# Designing a helical minibinder against THEM6

This site on THEM6 poses a mixed chemical problem: hydrophobic side chains from helices and strands lie among charged groups and exposed backbone. A binder has to cover the greasy surface without leaving polar atoms buried and unpaired. All structures here are computed, and every statement about binding is a prediction from a modeled interface, not a measurement.

Target sequence: MIYLLLASFFKPRLPIVKPENALVMRVLPNDLDINIHMNNGRYLTICDLSRVDMFIRTGLAKTMYKEGWIPVVSEHTMKYKKPLNPFQKYEVTMQITGWDEKSFHMIHTFLVNGKVMAEGTSFGCVLSKSGVIPPEKVMETVTRRLEAKNAGR

Starting binder: GDYEKAALYYFVLYAYMIVLLFVFEALDDVKDSENPKEEIEEAIEAAADAGEVQAKYVYDQTGDPEAERLALERYDRAKRFFEALLELFN

Structure prediction before any mutation:
């Protein structure tokens, strides 16, 4: 998984408003449960990889590092429609669809050849030592950092 | 169809990912690092400090001091792992 995180730094940047990404992956032996399908807990781990890819490419990851902020998932739900089989190539897509006063809202979809195999939603908060950072402030801070970086080119 | 809901504390490897993310962002900042080991050590410490914030959040959500202790333990394990790995490259 380290190579996936490194690769994110060389992928095209994503906008900070309603970003979308996709990872292309393959079911590996360590992903399987005793029924020889992708383990249900593994889906959540793959969604974490999607979030990190998006965090890097939007500038959110750098902002959190510099501000001493940490992301947390406050809620995550998954709906499993069809199992993923050993060595099956799949795509996992993620989209930030919006936010409320405390949380960013995210949608996750697992696809094989365009067919939905699993789908989920998650709510994520950004935390500081003083509590939850409202998403509007998170967006403002990321935007300011991106504008400063572009001006210093 | 089938419907599952996961709790806030699902991420077994979450602490390791956060430490790794901060380390990569620190290295991404510096084009010509004169002392990359110290930059990595500082990023590991920054991630551990951020992990304390997460642990407090876990306590605030659960009211359970054992849940807070376990969250802190996950970050302490991640910190020790990356520090040990860093020492292998001296």
């Amino acid at each position: 998984m380290i190579y996936l995180l490194l690769a994110s730094f060389f992928k095209p940047r994503l906008p900070i408003v309603k970003p979308e990404n996709a990872l292309v992956m393959r079911v590996l032996p360590n992903d399987l449960d005793i029924n020889i399908h992708m383990n249900n807990g593994r889906y959540l781990t793959i969604c974490d990889l999607s979030r990190v890819d998006m965090f890097i490419r939007t500038g959110l990851a750098k902002t959190m590092y510099k501000e001493g902020w940490i992301p947390v998932v406050s809620e995550h739900t998954m709906k499993y429609k069809k199992p993923l089989n050993p060595f099956q190539k799949y795509e996992v897509t993620m989209q930030i669809t919006g936010w409320d006063e405390k949380s960013f809202h995210m949608i996750h979809t697992f696809l094989v050849n365009g067919k939905v195999m699993a789908e989920g939603t998650s709510f994520g908060c950004v935390l500081s030592k003083s509590g939850v950072i409202p998403p509007e402030k998170v967006m403002e801070t990321v935007t300011r950092r991106l504008e400063a970086k572009n001006a210093g080119r | 169809g089938d419907y599952e809901k996961a709790a806030l504390y699902y991420f077994v490897l979450y602490a390791y990912m956060i430490v790794l993310l901060f380390v990569f962002e620190a290295l991404d900042d510096v084009k010509d690092s004169e002392n990359p080991k110290e930059e990595i050590e500082e990023a590991i410490e920054a991630a551990a400090d951020a992990g304390e914030v997460q642990a407090k959040y876990v306590y605030d959500q659960t009211g359970d001091p054992e849940a807070e202790r376990l969250a802190l333990e996950r970050y302490d394990r991640a910190k020790r792992f990356f520090e040990a790995l860093l020492e292998l490259f001296n």

The binder has 90 residues in three helices. Helix 1 makes most of the contacts, and helix 2 lies beside it over target Y65, I70 and L127 to K129. Each step edits the working design, the best so far, and is compared with it. Edits always name binder residues.

## Step 1: Y10L

Binder Y10, in helix 1, has no stable contact with the target. The predicted change in binding for Y10L is essentially none.

The leucine reaches target L44, but this small hydrophobic contact apparently adds little. The starting binder remains the working design.

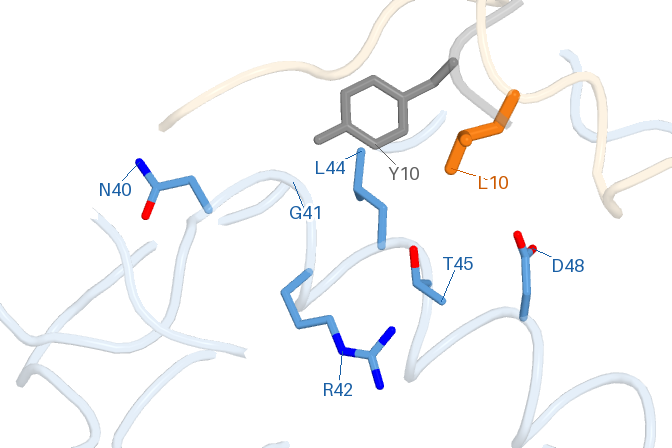
Y10L near target L44, T45 and D48, with the old side chain in gray, the new one in orange and target residues in blue. In every panel, a dashed line is a polar contact in that particular model; only those that persist from model to model count as bonds in the text.

## Step 2: L8F+A43L

Binder L8, in helix 1, only grazes target V73 and S74, while A43, in helix 2, rests on target Y65. The variant is predicted to bind less tightly than the working design.

F8 finds no lasting partner, and L43 meets target K66 instead of Y65. The binder shifts, gaining a salt bridge from its E39 to target K66 but loosening helix 1 at target L5, D48 and P71. The added bulk may disturb the fit, though neither edit can be blamed separately. Both are dropped.

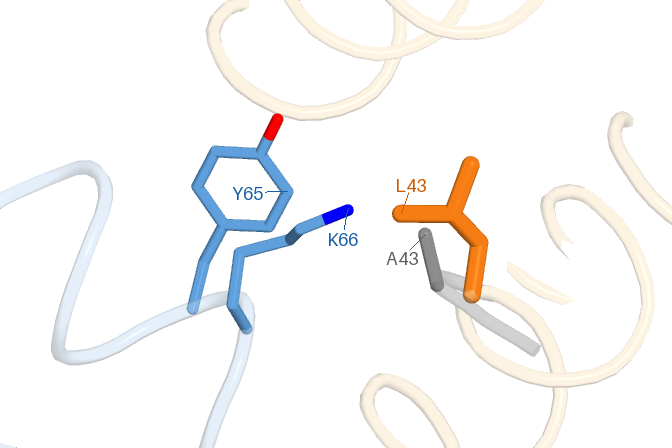
A43L beside target Y65 and K66, with the old binder overlaid on the new pose.

## Step 3: Y14R

Binder Y14, in helix 1, hydrogen-bonds to the backbone of target P71. Incorporating Y14R is expected to boost affinity greatly.

Arginine keeps that bond, lies against target D48 and V72, and forms a salt bridge with D48. Its long, charged side chain can serve both an acid and a backbone carbonyl, which probably outweighs repulsion from nearby target R51. The pose also shifts: binder Y10 now hydrogen-bonds to target D48, and binder E39 pairs with target K66. Y14R enters the working design.

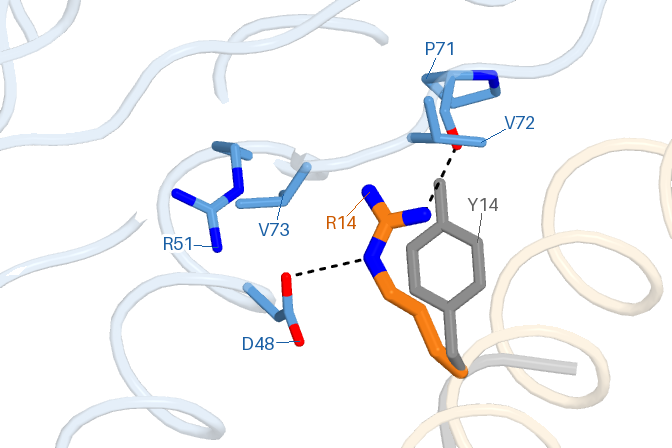
Y14R among target D48, R51, P71, V72 and V73.

## Step 4: A46L+A50L

Both alanines sit in helix 2, with A46 against target Y65 and A50 just brushing target G68 and I70. The variant's predicted affinity rises above that of the working design.

L46 covers target Y65 and K66, and L50 reaches target Y65, G68 and W69. The leucines plausibly fill space that methyl groups leave open around the tyrosine ring and the adjoining loop. The gain belongs to the pair, and both are carried forward.

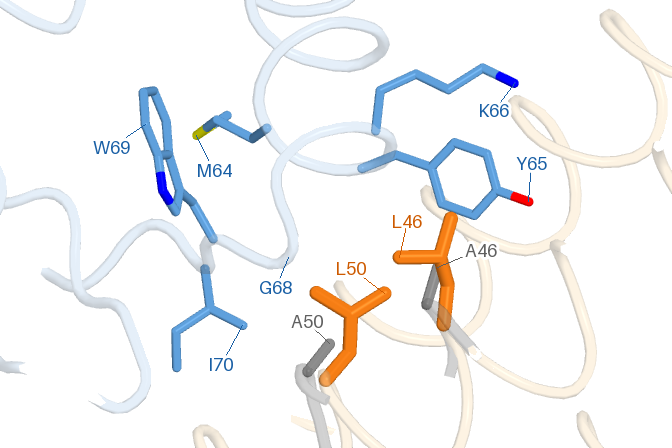
A46L+A50L beside target Y65, K66, G68 and W69.

## Step 5: Y10R+V53I

Binder Y10 now hydrogen-bonds to target D48, and V53, in helix 2, nestles against target I70, L127, S128 and K129. The computed effect of Y10R+V53I is a decrease in binding.

R10 leaves D48 and bonds to target T45 and the backbone of target G41. I53 touches the same residues as valine. Binder R14 meanwhile loses target V72 and its bond to target P71, so disruption there may be the cost, whichever edit causes it. Neither is kept.

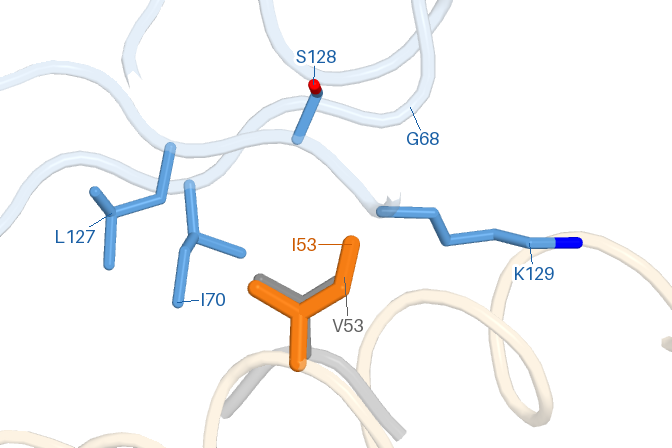
V53I against target I70, L127, S128 and K129.

## Step 6: E25M

Binder E25, in helix 1, lies against target F9, A61, K62 and Y65, and holds K62 through a salt bridge and a backbone hydrogen bond. The E25M variant is predicted to bind far less tightly.

Methionine keeps the same neighbors and the backbone bond but cannot pair with the lysine. Binder F22 also loses target M64 and I70. Although the surroundings are largely hydrophobic, the charge appears to matter, and E25 stays.

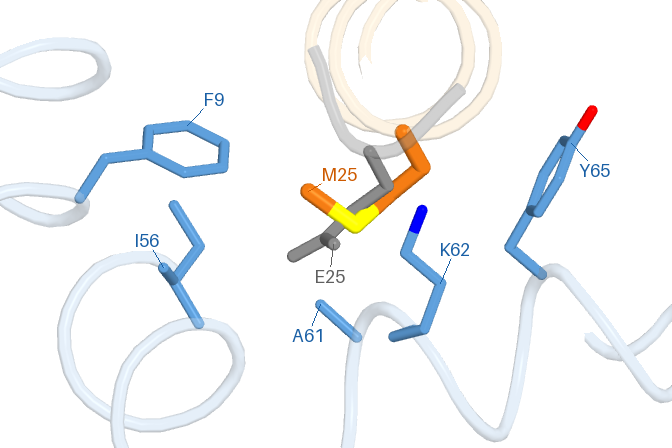
E25M among target F9, A61, K62 and Y65.

## Step 7: L46A+V53I

Binder L46 covers target Y65 and K66, while V53 sits on target I70 and L127 to K129. Incorporating both edits is expected to reduce affinity sharply.

A46 has no consistent target contact, I53 gains no partner, and binder R14, L21 and F22 each lose a hydrophobic contact. Uncovering target Y65 is a likely cost, although V53I may contribute. The working design is unchanged.

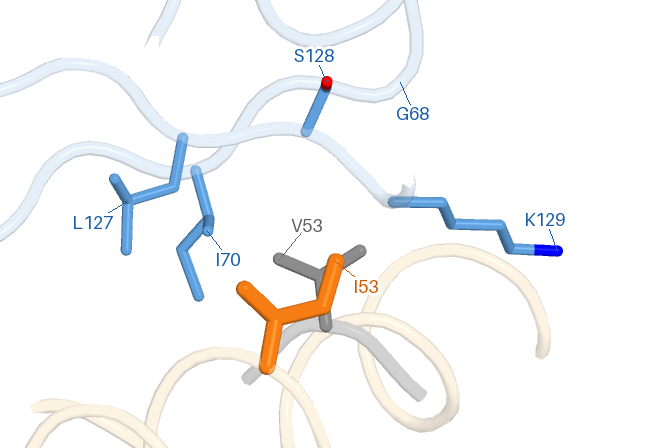
V53I near target G68, I70 and L127 to K129.

## Step 8: M17L+V53I

Binder M17, in helix 1, touches target M1, D48 and V52, and V53 touches target I70 and L127 to K129. The variant's modeled affinity sinks below that of the working design.

L17 adds target L5 and L49, while I53 keeps valine's partners. Yet binder R14 again loses target P71 and V72, and binder L50 leaves target Y65. The new contacts seem not to repay those losses, and both edits are discarded.

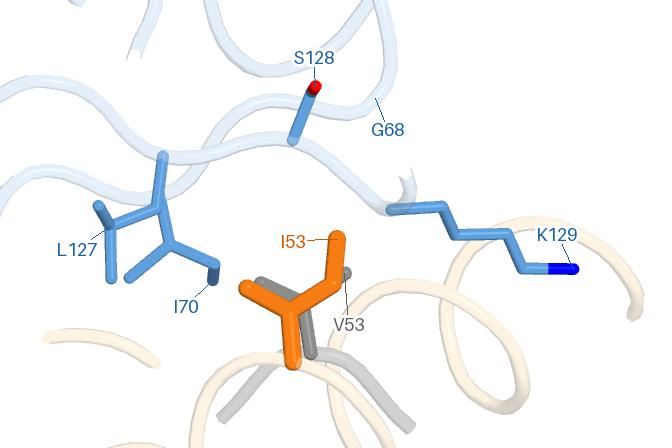
V53I with target I70, L127, S128 and K129.

## Step 9: E42K+V53I

Binder E42, in helix 2, forms a salt bridge with target K66, and V53 lies on target I70 and L127 to K129. The predicted change for this pair is a large decrease in binding.

K42 has no lasting contact, as might be expected when an acid facing a lysine becomes a lysine itself. I53 adds no partner, and binder R14 slips from target P71 and V72. Charge reversal probably contributes, but it is not tested alone. Neither edit is retained.

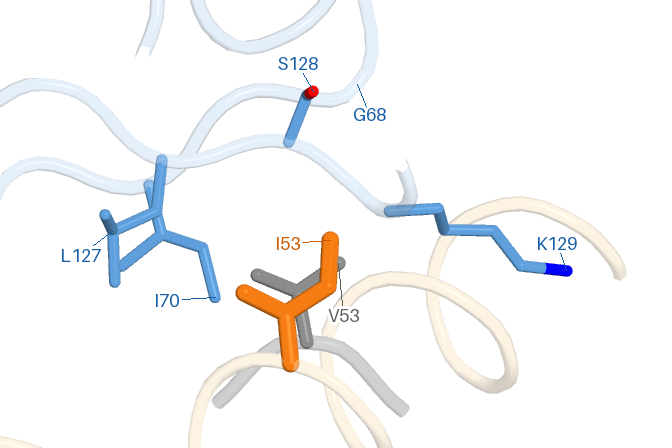
V53I beside target G68, I70, L127 and K129.

## Step 10: F89L

Binder F89, near the end of helix 3, makes no persistent target contact. The F89L variant is predicted to bind about as tightly as the working design.

Leucine makes none either, as fits a position away from the interface. F89 stays.

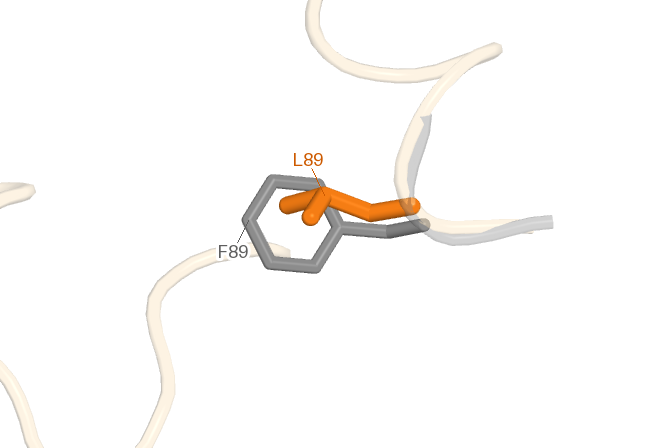
F89L, with no target residue close enough to be drawn.

## Step 11: V19S+E25M

Binder V19, in helix 1, has no regular target partner, whereas E25 pairs with target K62 amid target F9, A61 and Y65. Incorporating V19S+E25M is expected to reduce affinity.

S19 also stays clear of the target, and M25 again forfeits the salt bridge, the likely cost. The contacts do not explain why the drop is milder than with E25M alone. Both edits are dropped.

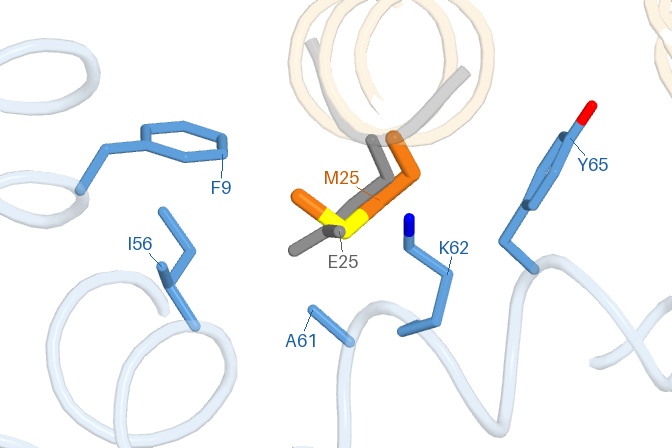
E25M beside target F9, I56, A61, K62 and Y65.

## Step 12: E25M+D28E

Binder E25 and D28, a turn apart in helix 1, both form salt bridges with target K62. The variant's computed affinity falls far below that of the working design.

E28 keeps its bridge and reaches target F9, but M25 loses both the bridge and the backbone bond. A longer acid nearby apparently cannot stand in for E25. Neither edit is kept.

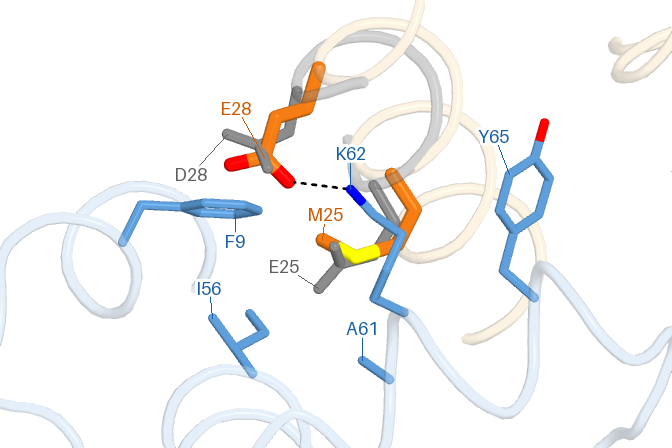
E25M+D28E near target F9, A61, K62 and Y65.

## Step 13: E25M+L46A

Binder E25 and L46 meet target Y65 from different helices, with E25 also holding target K62 and L46 touching target K66. The predicted effect is a large loss of binding.

M25 keeps its packing without the salt bridge, A46 falls out of contact, and binder Y10 loses its bond to target D48. E25M alone gives a large drop, so the share due to L46A is unclear. The working design stands.

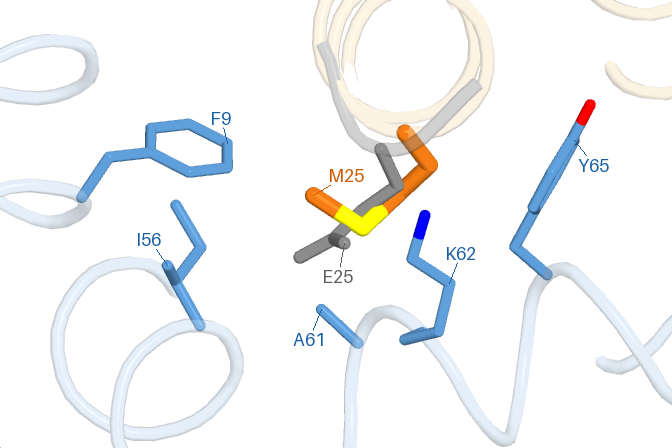
E25M against target F9, A61, K62 and Y65.

## Step 14: E39R+L46A

In helix 2, binder E39 pairs with target K66, and L46 rests on target Y65 and K66. This variant is predicted to bind much less tightly.

Neither R39 nor A46 holds a contact. Binder E42 also loses its bridge to target K66, and binder L50 leaves target Y65. Together the edits seem to release helix 2 from this patch, and both are discarded.

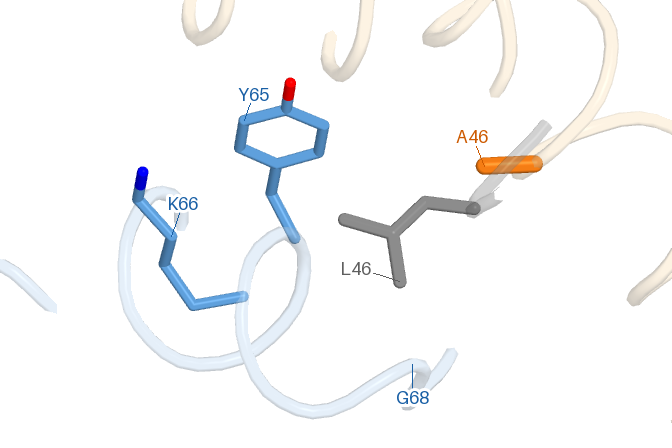
L46A near target Y65, K66 and G68.

## Step 15: R14S+F24T

In helix 1, binder R14 engages target D48, P71 and V72, while F24 spans target I2, L5, L6 and F9. Incorporating both edits is expected to cut affinity substantially.

S14 manages only a hydrogen bond to target D48, and T24 retains only target L5 and F9. The shorter side chains probably sacrifice both charge pairing and hydrophobic burial, in unknown proportions. Neither is kept.

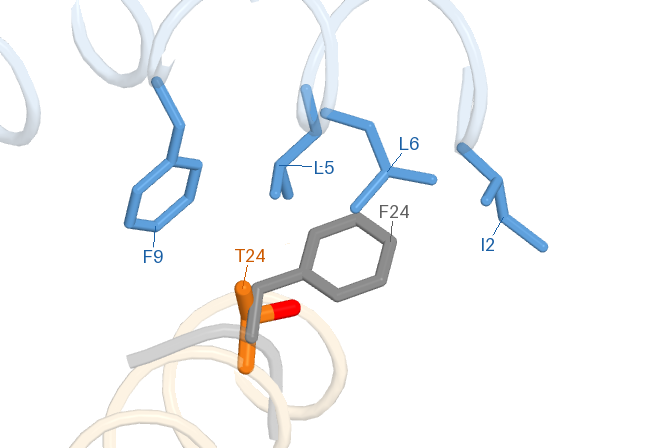
F24T facing target I2, L5, L6 and F9.

## The resulting design

The best design overall is that of step 4, carrying Y14R+A46L+A50L. It is predicted to bind far more tightly than the start, with a confidently modeled interface.

Final sequence: GDYEKAALYYFVLRAYMIVLLFVFEALDDVKDSENPKEEIEEAIELAADLGEVQAKYVYDQTGDPEAERLALERYDRAKRFFEALLELFN

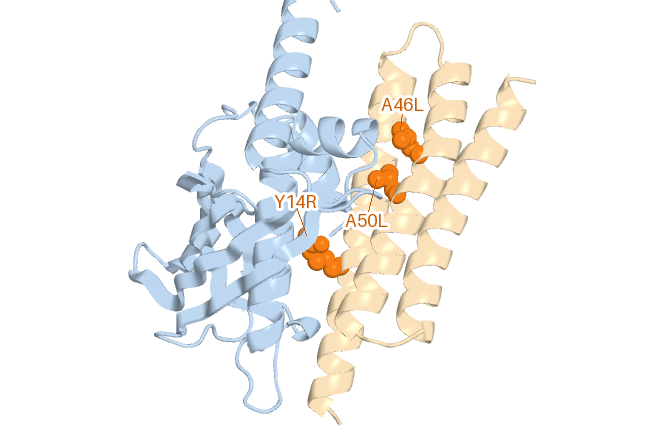
The final complex, with the target in pale blue, the binder in pale orange and side chains that differ from the start as orange spheres.

## What this target wants

The predictions favor hydrophobic packing anchored by matched charges. The clearest single-edit evidence supports arginine at binder position 14, linking target D48 to the P71 backbone, and glutamate at 25, paired with target K62. Binder acids at 28, 29, 39 and 42 complete the pairing with target K62 and K66.

Leucines at binder 46 and 50 are favored together over target Y65 and the adjoining loop. In the model, binder F24 and L20 cover the target's N-terminal helix, and binder M17, L21 and F22 cover the surface from target V52 to I70, though none is tested alone.

The predictions argue against removing the charge at binder 25. With less certainty, because these edits come in pairs, they disfavor positive residues facing target K66, smaller side chains at binder 14, 24 and 46, and added bulk at binder 8 and 43. Valine remains the safer choice at binder 53, since isoleucine gains no partner and every variant carrying it is predicted to bind less tightly.